Mutations in a helical minibinder against ribonuclease VapC1

The site on ribonuclease VapC1 from Haemophilus influenzae posed a problem of mixed chemistry. Its helices displayed leucine, isoleucine and methionine beside charged and polar side chains, and a 93-residue minibinder had to accommodate both kinds of surface. All structures and binding outcomes here came from computation, and none was measured.

Target sequence: MIYMLDTNIIIYLMKNRPKIIAERVSQLLPNDRLVMSFITYAELIKGAFGSQNYEQSIRAIELLTERVNVLYPNEQICLHYGKWANTLKKQGRPIGNNDLWIACHALSLNAVLITHNVKEFQRITDLQWQDWTK

Starting binder sequence: MSDKEKIEEGLKEFDKKFDELLEKAKKIAPTKEFAKEAERDLEEAKKKVKKFAEENGSYEKVKEFYRRNHNALLVYFAIKVLGEVEELEEKNQ

Modelled complex:
């Protein structure tokens, strides 16, 4: 199974309960993959430029991405984006732009999105998601 | 050739990989206390893998147990440091 961490769950773990990630990672099967979207990676790099120590932040991100691999977009992400951006717009409740790209990246991979922001993502009915804080 | 021989060689390699992870953790450590805690966590992980190896005669099971512990600590150390040095906010929508 491919598990994609979204930006929200990573920030939650940073701020609150970092040990839960160790528990979840230790339960992954040999063929399970833990990944992040390039969008999440960019948001972590944005955090590094705003941090008190850019180099320390970058080195910590590099260590993280050794196991939470950064995935770049495939052809199918754009089709999912077009579909869901219009579907949510017609409902009058658009999702945040970066969150939509992350969800569409997970859809393109048939991945399970790992998020703490369930209310937002459950509106994308094709999306598989789990909240690892529960 | 035998699982016993593979396990003996594997434990030496696993300890080396845990030591490499400790050096990476020290390089990103925000405090000396973080570095000391990481050292204790990694020494505990080495002991857990050795104990698991004594109780299990399958190299593949021992390698998998090592992999799970190493990867869990790697991700944990990275996230813990990022939480101390970066200013990102959760988005509730």
């Amino acid at each position: 199974m491919i598990y994609m961490l979204d930006t929200n769950i990573i920030i939650y773990l940073m701020k609150n309960r970092p040990k839960i990630i160790a528990e979840r990672v230790s339960q992954l099967l040999p063929n399970d993959r833990l990944v992040m979207s390039f969008i999440t990676y960019a948001e972590l790099i944005k955090g590094a430029f705003g941090s008190q120590n850019y180099e320390q932040s970058i080195r910590a991100i590099e260590l993280l991405t050794e196991r939470v691999n950064v995935l770049y977009p495939n052809e199918q992400i754009c089709l999912h984006y077009g579909k869901w951006a219009n579907t949510l717009k017609k409902q009058g409740r658009p999702i945040g732009n970066n969150d939509l790209w992350i969800a569409c990246h997970a859809l393109s991979l048939n991945a399970v999105l790992i998020t703490h922001n369930v209310k937002e993502f459950q509106r994308i009915t094709d999306l598989q998601w789990q909240d690892w804080t529960k | 050739m035998s699982d016993k021989e593979k396990i003996e060689e594997g434990l030496k390699e696993f300890d080396k990989k845990f030591d490499e992870l400790l050096e990476k953790a020290k390089k990103i450590a925000p405090t000396k206390e973080f570095a000391k805690e990481a050292e204790r966590d990694l020494e505990e992980a080495k002991k857990k893998v050795k104990k698991f190896a004594e109780e299990n005669g399958s190299y593949e099971k021992v390698k998998e147990f090592y992999r799970r512990n190493h990867n869990a600590l790697l991700v944990y150390f990275a996230i813990k440091v990022l939480g101390e040095v970066e200013e990102l906010e959760e988005k509730n929508q």

The starting binder, which met the target mainly through helix 3 and partly through helix 1, served as the first working design. Each mutant was made from the working design and compared with it.

Mutant 1. The binder took I to L at position 28, H to E at position 70 and Y to E at position 76, and it underperformed in silico. In helix 1, L28 kept the backbone hydrogen bond to target Q56 but traded target A60 for L63. In helix 3, position 70 still only grazed target R67, while E76 lay against target P18, K19 and A22. Losing the aromatic ring over the proline and lysine may have hurt, although no mutation was isolated.

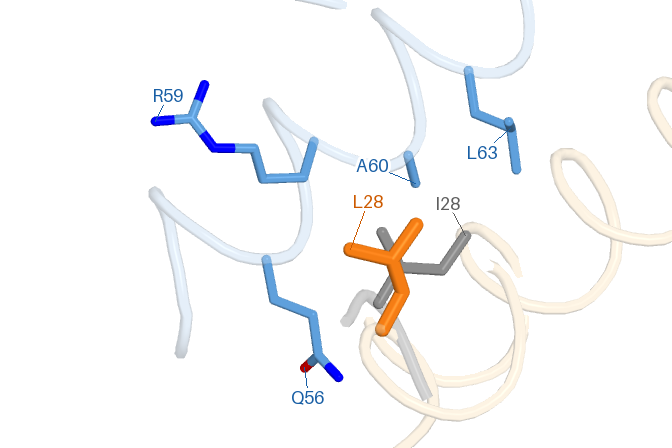
I to L at binder position 28, with the old side chain gray, the new one orange and target Q56, R59, A60 and L63 blue. Throughout, dashed lines are the polar contacts of just the one model drawn; only those that persist from model to model count as bonds in the text.

Mutant 2. With E to V at position 64 and I to E at position 79, both in helix 3, the binder was predicted to bind far more weakly. Binder E64 had rested on target P30, and binder I79 among target L13, M14, I21 and L64. The mutant could not be placed reliably. The cost of burying a carboxylate in that nonpolar pocket seemed the likelier cause.

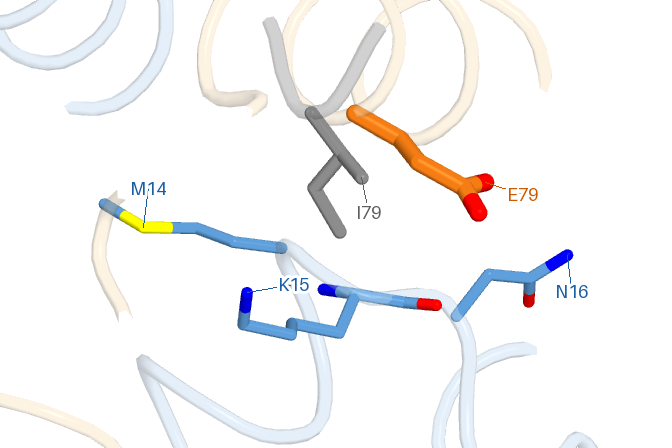
I to E at binder position 79, with the old binder overlaid on the new pose and target M14, K15 and N16 drawn.

Mutant 3. Pairing I to Y at position 79 with E to W at position 86 weakened predicted binding. Binder Y79 kept the pocket contacts and added target I10. Further along helix 3, W86 exchanged a hydrogen bond to the target A48 backbone for one to target S57 and lay against target M14, L44 and G47. Binder A72 and L74 each lost a contact, suggesting that the larger rings disturbed the seating of the helix.

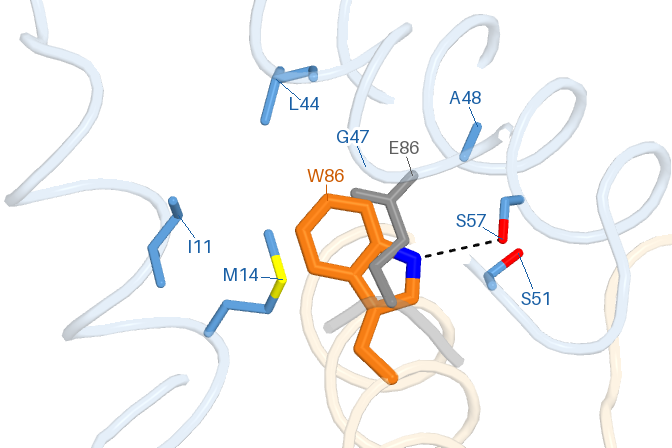
E to W at binder position 86, shown with target M14, L44, G47, A48 and S57.

Mutant 4. A single mutation, K to S at position 6, underperformed slightly in silico. Neither residue at this helix 1 position touched the target consistently. Elsewhere, binder E90 gained a salt bridge to target K15, and binder N71 lost its hydrogen bond to target R67. These distant changes did not clearly explain the result.

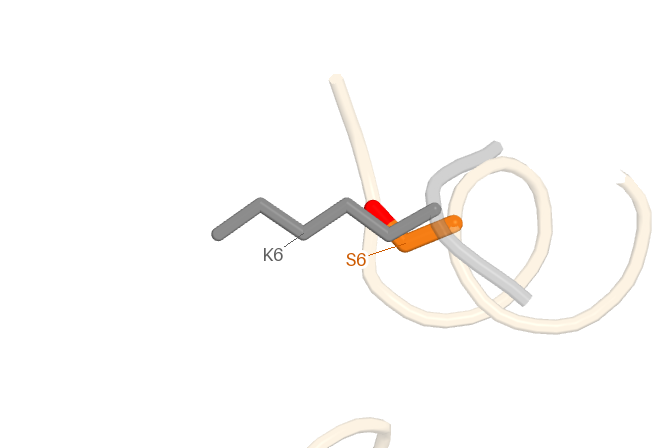
K to S at binder position 6, with no target residue near enough to draw.

Mutant 5. The combination of R to W at position 67 and V to L at position 75 was predicted to bind more weakly. In helix 3, W67 gave up a marginal contact with target P30. Binder L75 still met target I21, V25 and R67 but lost target V68, while binder A72 came away from target V25 and S26. The longer leucine may have fitted this recess less well than valine.

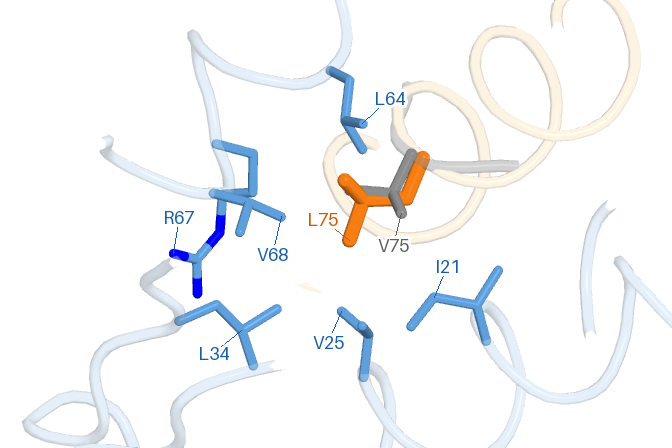
V to L at binder position 75, among target I21, V25, L34, L64, R67 and V68.

Mutant 6. Introducing N to D at position 71 and I to L at position 79 left predicted binding about the same. In helix 3, D71 replaced a hydrogen bond to target R67 with a salt bridge. Binder L79 retained target M14, I21 and L64 but no longer reached L13. Better charge pairing may have offset poorer packing, or both effects may have been small. Neither mutation was kept.

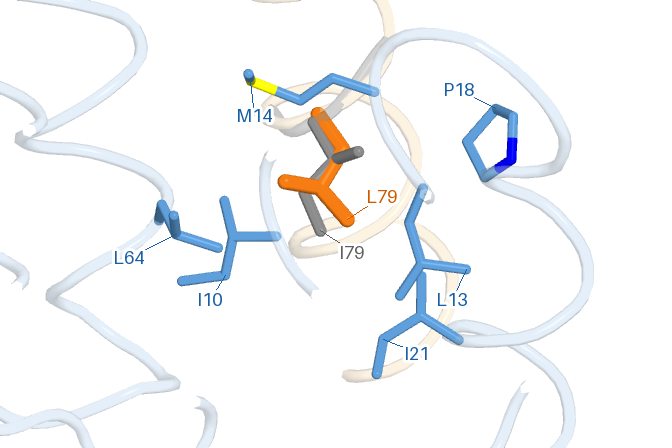
I to L at binder position 79, surrounded by target I10, L13, M14, P18, I21 and L64.

Mutant 7. This mutant carried L to F at position 21, A to I at position 72 and L to V at position 82, and it underperformed severely in silico. No dependable pose emerged. Previously, helix 1 residue L21 had skimmed target L63. In helix 3, A72 had fitted against target A22, V25 and S26, and binder L82 against target M14, S57, A60 and I61. Crowding at 72 and shortened reach at 82 were both plausible causes.

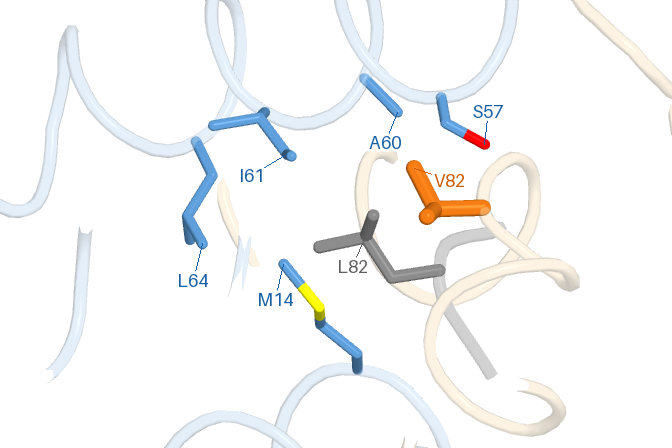
L to V at binder position 82, with target M14, S57, A60, I61 and L64.

Mutant 8. Changing K to F at position 24 made no appreciable difference in silico. The helix 1 lysine had lain on target L63 and formed a salt bridge with target E66. Phenylalanine gave up that bridge and covered target R59 and L63, so added packing may have compensated for the lost ion pair. The lysine stayed.

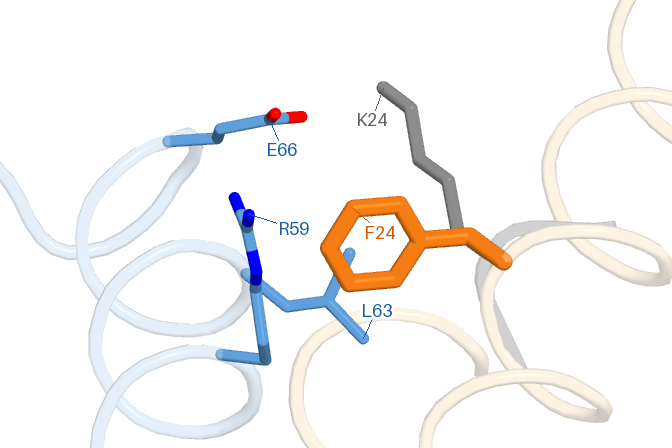
K to F at binder position 24, beside target R59, L63 and E66.

Mutant 9. Together, I to T at position 28, R to V at position 68 and V to F at position 75 made predicted binding far weaker. Binder T28 lost the backbone hydrogen bond to target Q56, while binder V68 stayed on target S26. Binder F75 extended to target L5, L13 and L34, and the pose shifted. As in mutant 5, a larger residue at 75 may have displaced the helix, though the accompanying mutations could have contributed.

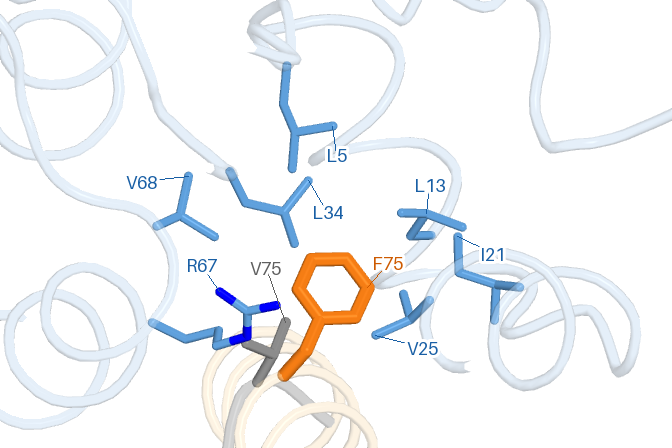
V to F at binder position 75, with target L5, L13, I21, V25, L34, R67 and V68.

Mutant 10. After V to Y at position 85, the binder performed much as before in silico. This helix 3 side chain moved from target Q56 and S57 to N53 and Q56. Backbone hydrogen bonds from binder I28 and A29 to target Q56 gave way to one from binder K27. The exchange appeared roughly even, and the tyrosine was not retained.

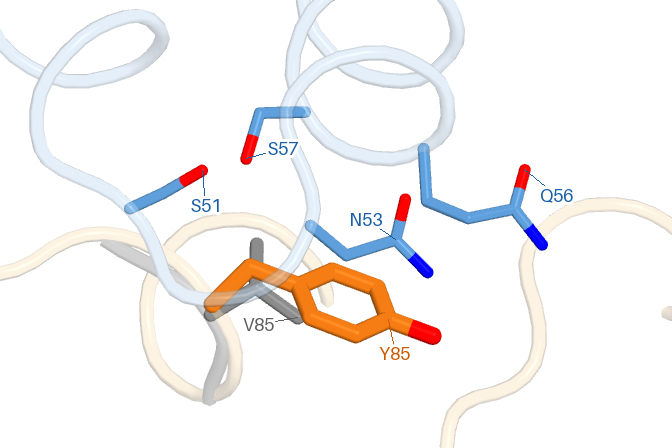
V to Y at binder position 85, near target S51, N53, Q56 and S57.

Mutant 11. With E to D at position 89, the binder was predicted to bind slightly more tightly. Near the end of helix 3, E89 had only brushed target I11. Binder D89 settled against target loop residues S51 and Q52, hydrogen bonding to the serine and the glutamine backbone. The shorter side chain apparently positioned its carboxylate well, although binder E86 lost its hydrogen bond to target A48. This became the working design.

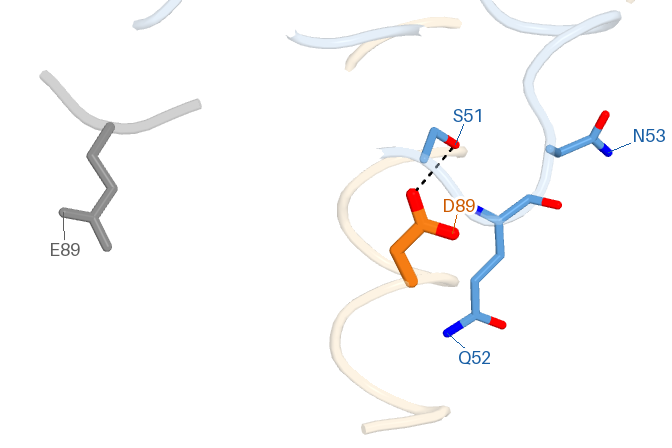
E to D at binder position 89, with the old binder overlaid on the new pose and target S51, Q52 and N53 drawn.

Mutant 12. A mutant bearing N to D at position 71 and V to S at position 81 outperformed the working design in silico. Binder N71 had by then only rested against target R67, and aspartate added a salt bridge. Also in helix 3, S81 largely withdrew from target A60. The ion pair was a plausible source of the gain, but D71 had brought no net benefit in mutant 6 and was never tested alone. Both mutations were carried forward.

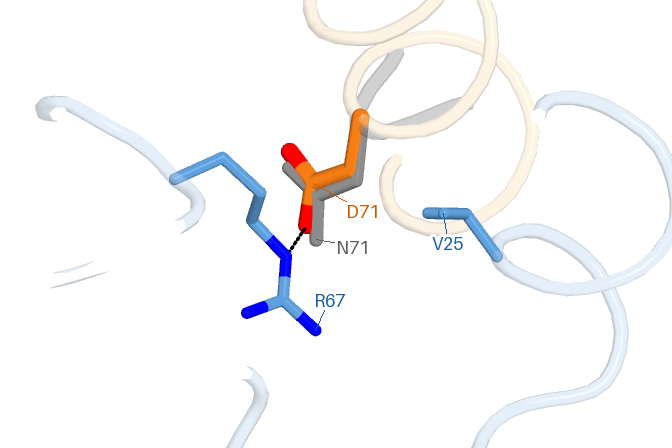
N to D at binder position 71, next to target V25 and R67.

Mutant 13. Making K to E at position 27 and E to N at position 64 left predicted binding essentially unchanged. Helix 1 position 27 remained at the fringe of target Q56 and R59 despite the charge reversal, and binder N64 loosened the contact with target P30. Both positions seemed peripheral, and the working design stood.

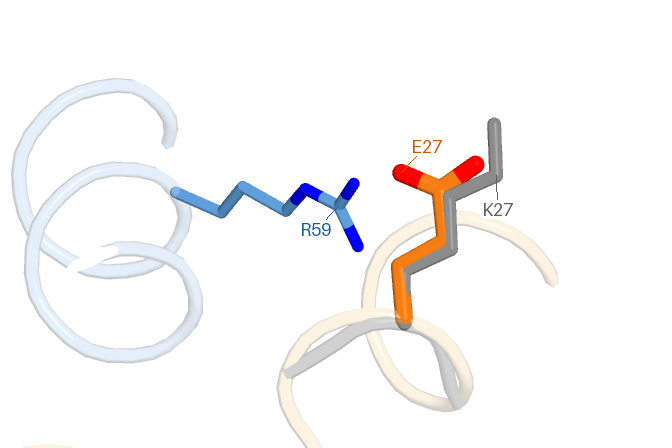
K to E at binder position 27, with target R59.

Mutant 14. The mutation D to E at position 41 was about neutral in silico and was not kept. The helix 2 aspartate had made no lasting target contact, whereas the longer glutamate formed a salt bridge with target K19. Competition from water can leave such ion pairs worth little, which may have applied here.

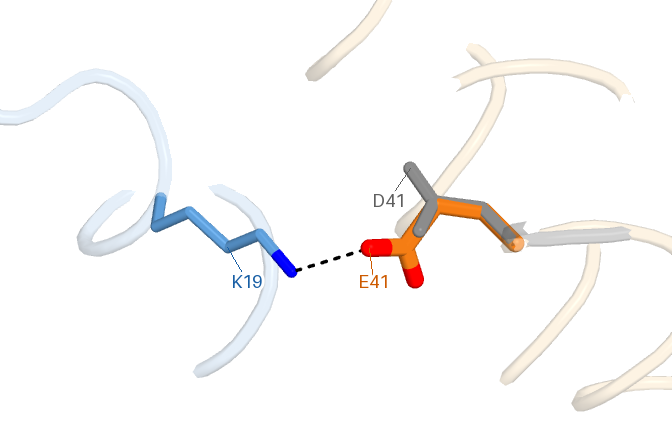
D to E at binder position 41, with target K19.

Mutant 15. The set of R to H at position 68, I to W at position 79 and L to N at position 82 was predicted to bind far more weakly. Its placement was too uncertain to assign contacts. Binder R68 had touched target S26, while binder I79 and L82 had shared the nonpolar surface around target M14. A bulky ring beside a polar amide probably suited that surface poorly.

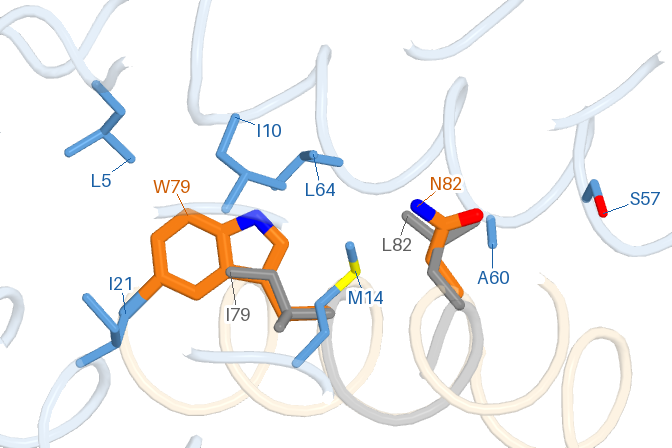
I to W at binder position 79 and L to N at position 82, with target I10, M14, I21, S57, A60 and L64.

Mutant 16. Combining E to N at position 64, V to Q at position 85 and E to K at position 90 tightened predicted binding. Binder N64 again eased off target P30. Where valine had simply touched target Q56, binder Q85 hydrogen bonded to it and reached target N53. Position 90, previously without a stable contact, now put a positive charge near target K15, normally an unfavorable pairing. The new hydrogen bond was the most plausible benefit, but it was not isolated. All three mutations entered the working design.

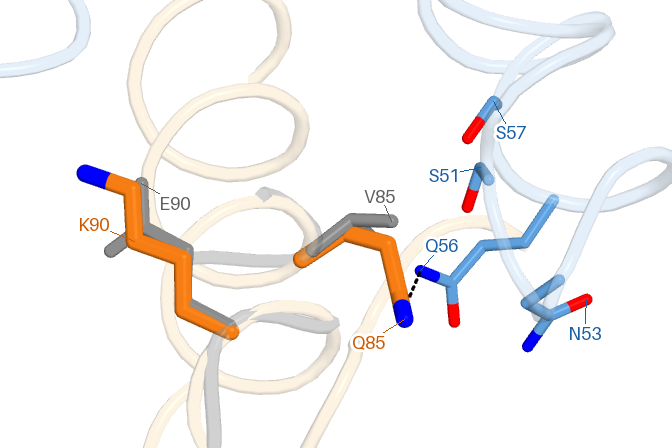
V to Q at binder position 85 and E to K at position 90, with target S51, N53, Q56 and S57.

Mutant 17. On its own, I to W at position 79 underperformed in silico. Tryptophan kept the isoleucine's partners, added target L5, I10 and P18, and hydrogen bonded to the target I10 backbone. However, binder A72 lost target V25 and S26, and binder V75 lost target V68. The large ring seemed to gain its contacts at the expense of the neighboring helical turns.

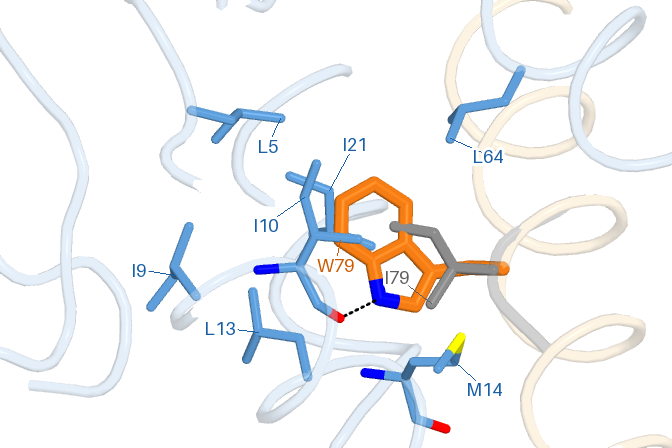
I to W at binder position 79, among target L5, I9, I10, L13, M14, I21 and L64.

Mutant 16 was the best design overall, with a confidently modelled interface and far tighter predicted binding than the start. It carried the new binder residues N64, D71, S81, Q85, D89 and K90.

Final binder sequence: MSDKEKIEEGLKEFDKKFDELLEKAKKIAPTKEFAKEAERDLEEAKKKVKKFAEENGSYEKVKNFYRRNHDALLVYFAIKSLGEQEELDKKNQ

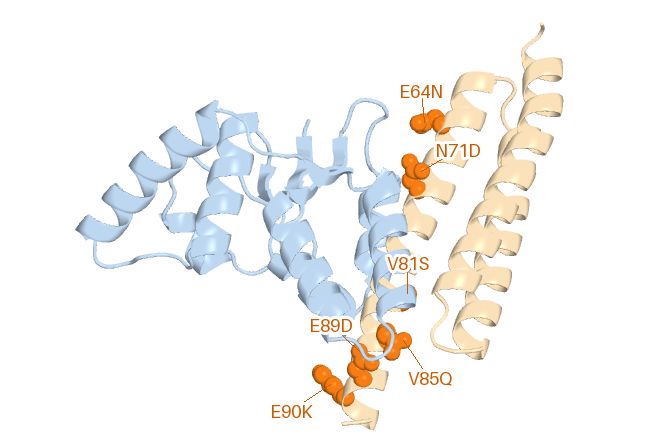
The final complex, with the target pale blue, the binder pale orange and side chains that differ from the start as orange spheres.

The predictions favored a helix with a closely fitting nonpolar face: a small residue at binder position 72, valine at 75, isoleucine or perhaps leucine at 79, and leucine at 82. These covered the surface around target M14, I21, V25 and L64, supported by binder L74, Y76 and A78 and by helix 1. The improved designs kept that core and added polar partners around it, pairing binder D71 with target R67, binder Q85 with target Q56, and binder D89 with target S51 and Q52. Of these, only the slight benefit of D89 was isolated.

The predictions disfavored tryptophan at 79, despite its additional contacts. Mutants with extra bulk at 72 or 75, glutamate at 76 or 79, tyrosine at 79, or a shorter or polar residue at 82 also underperformed in silico, although those mutations always came with others.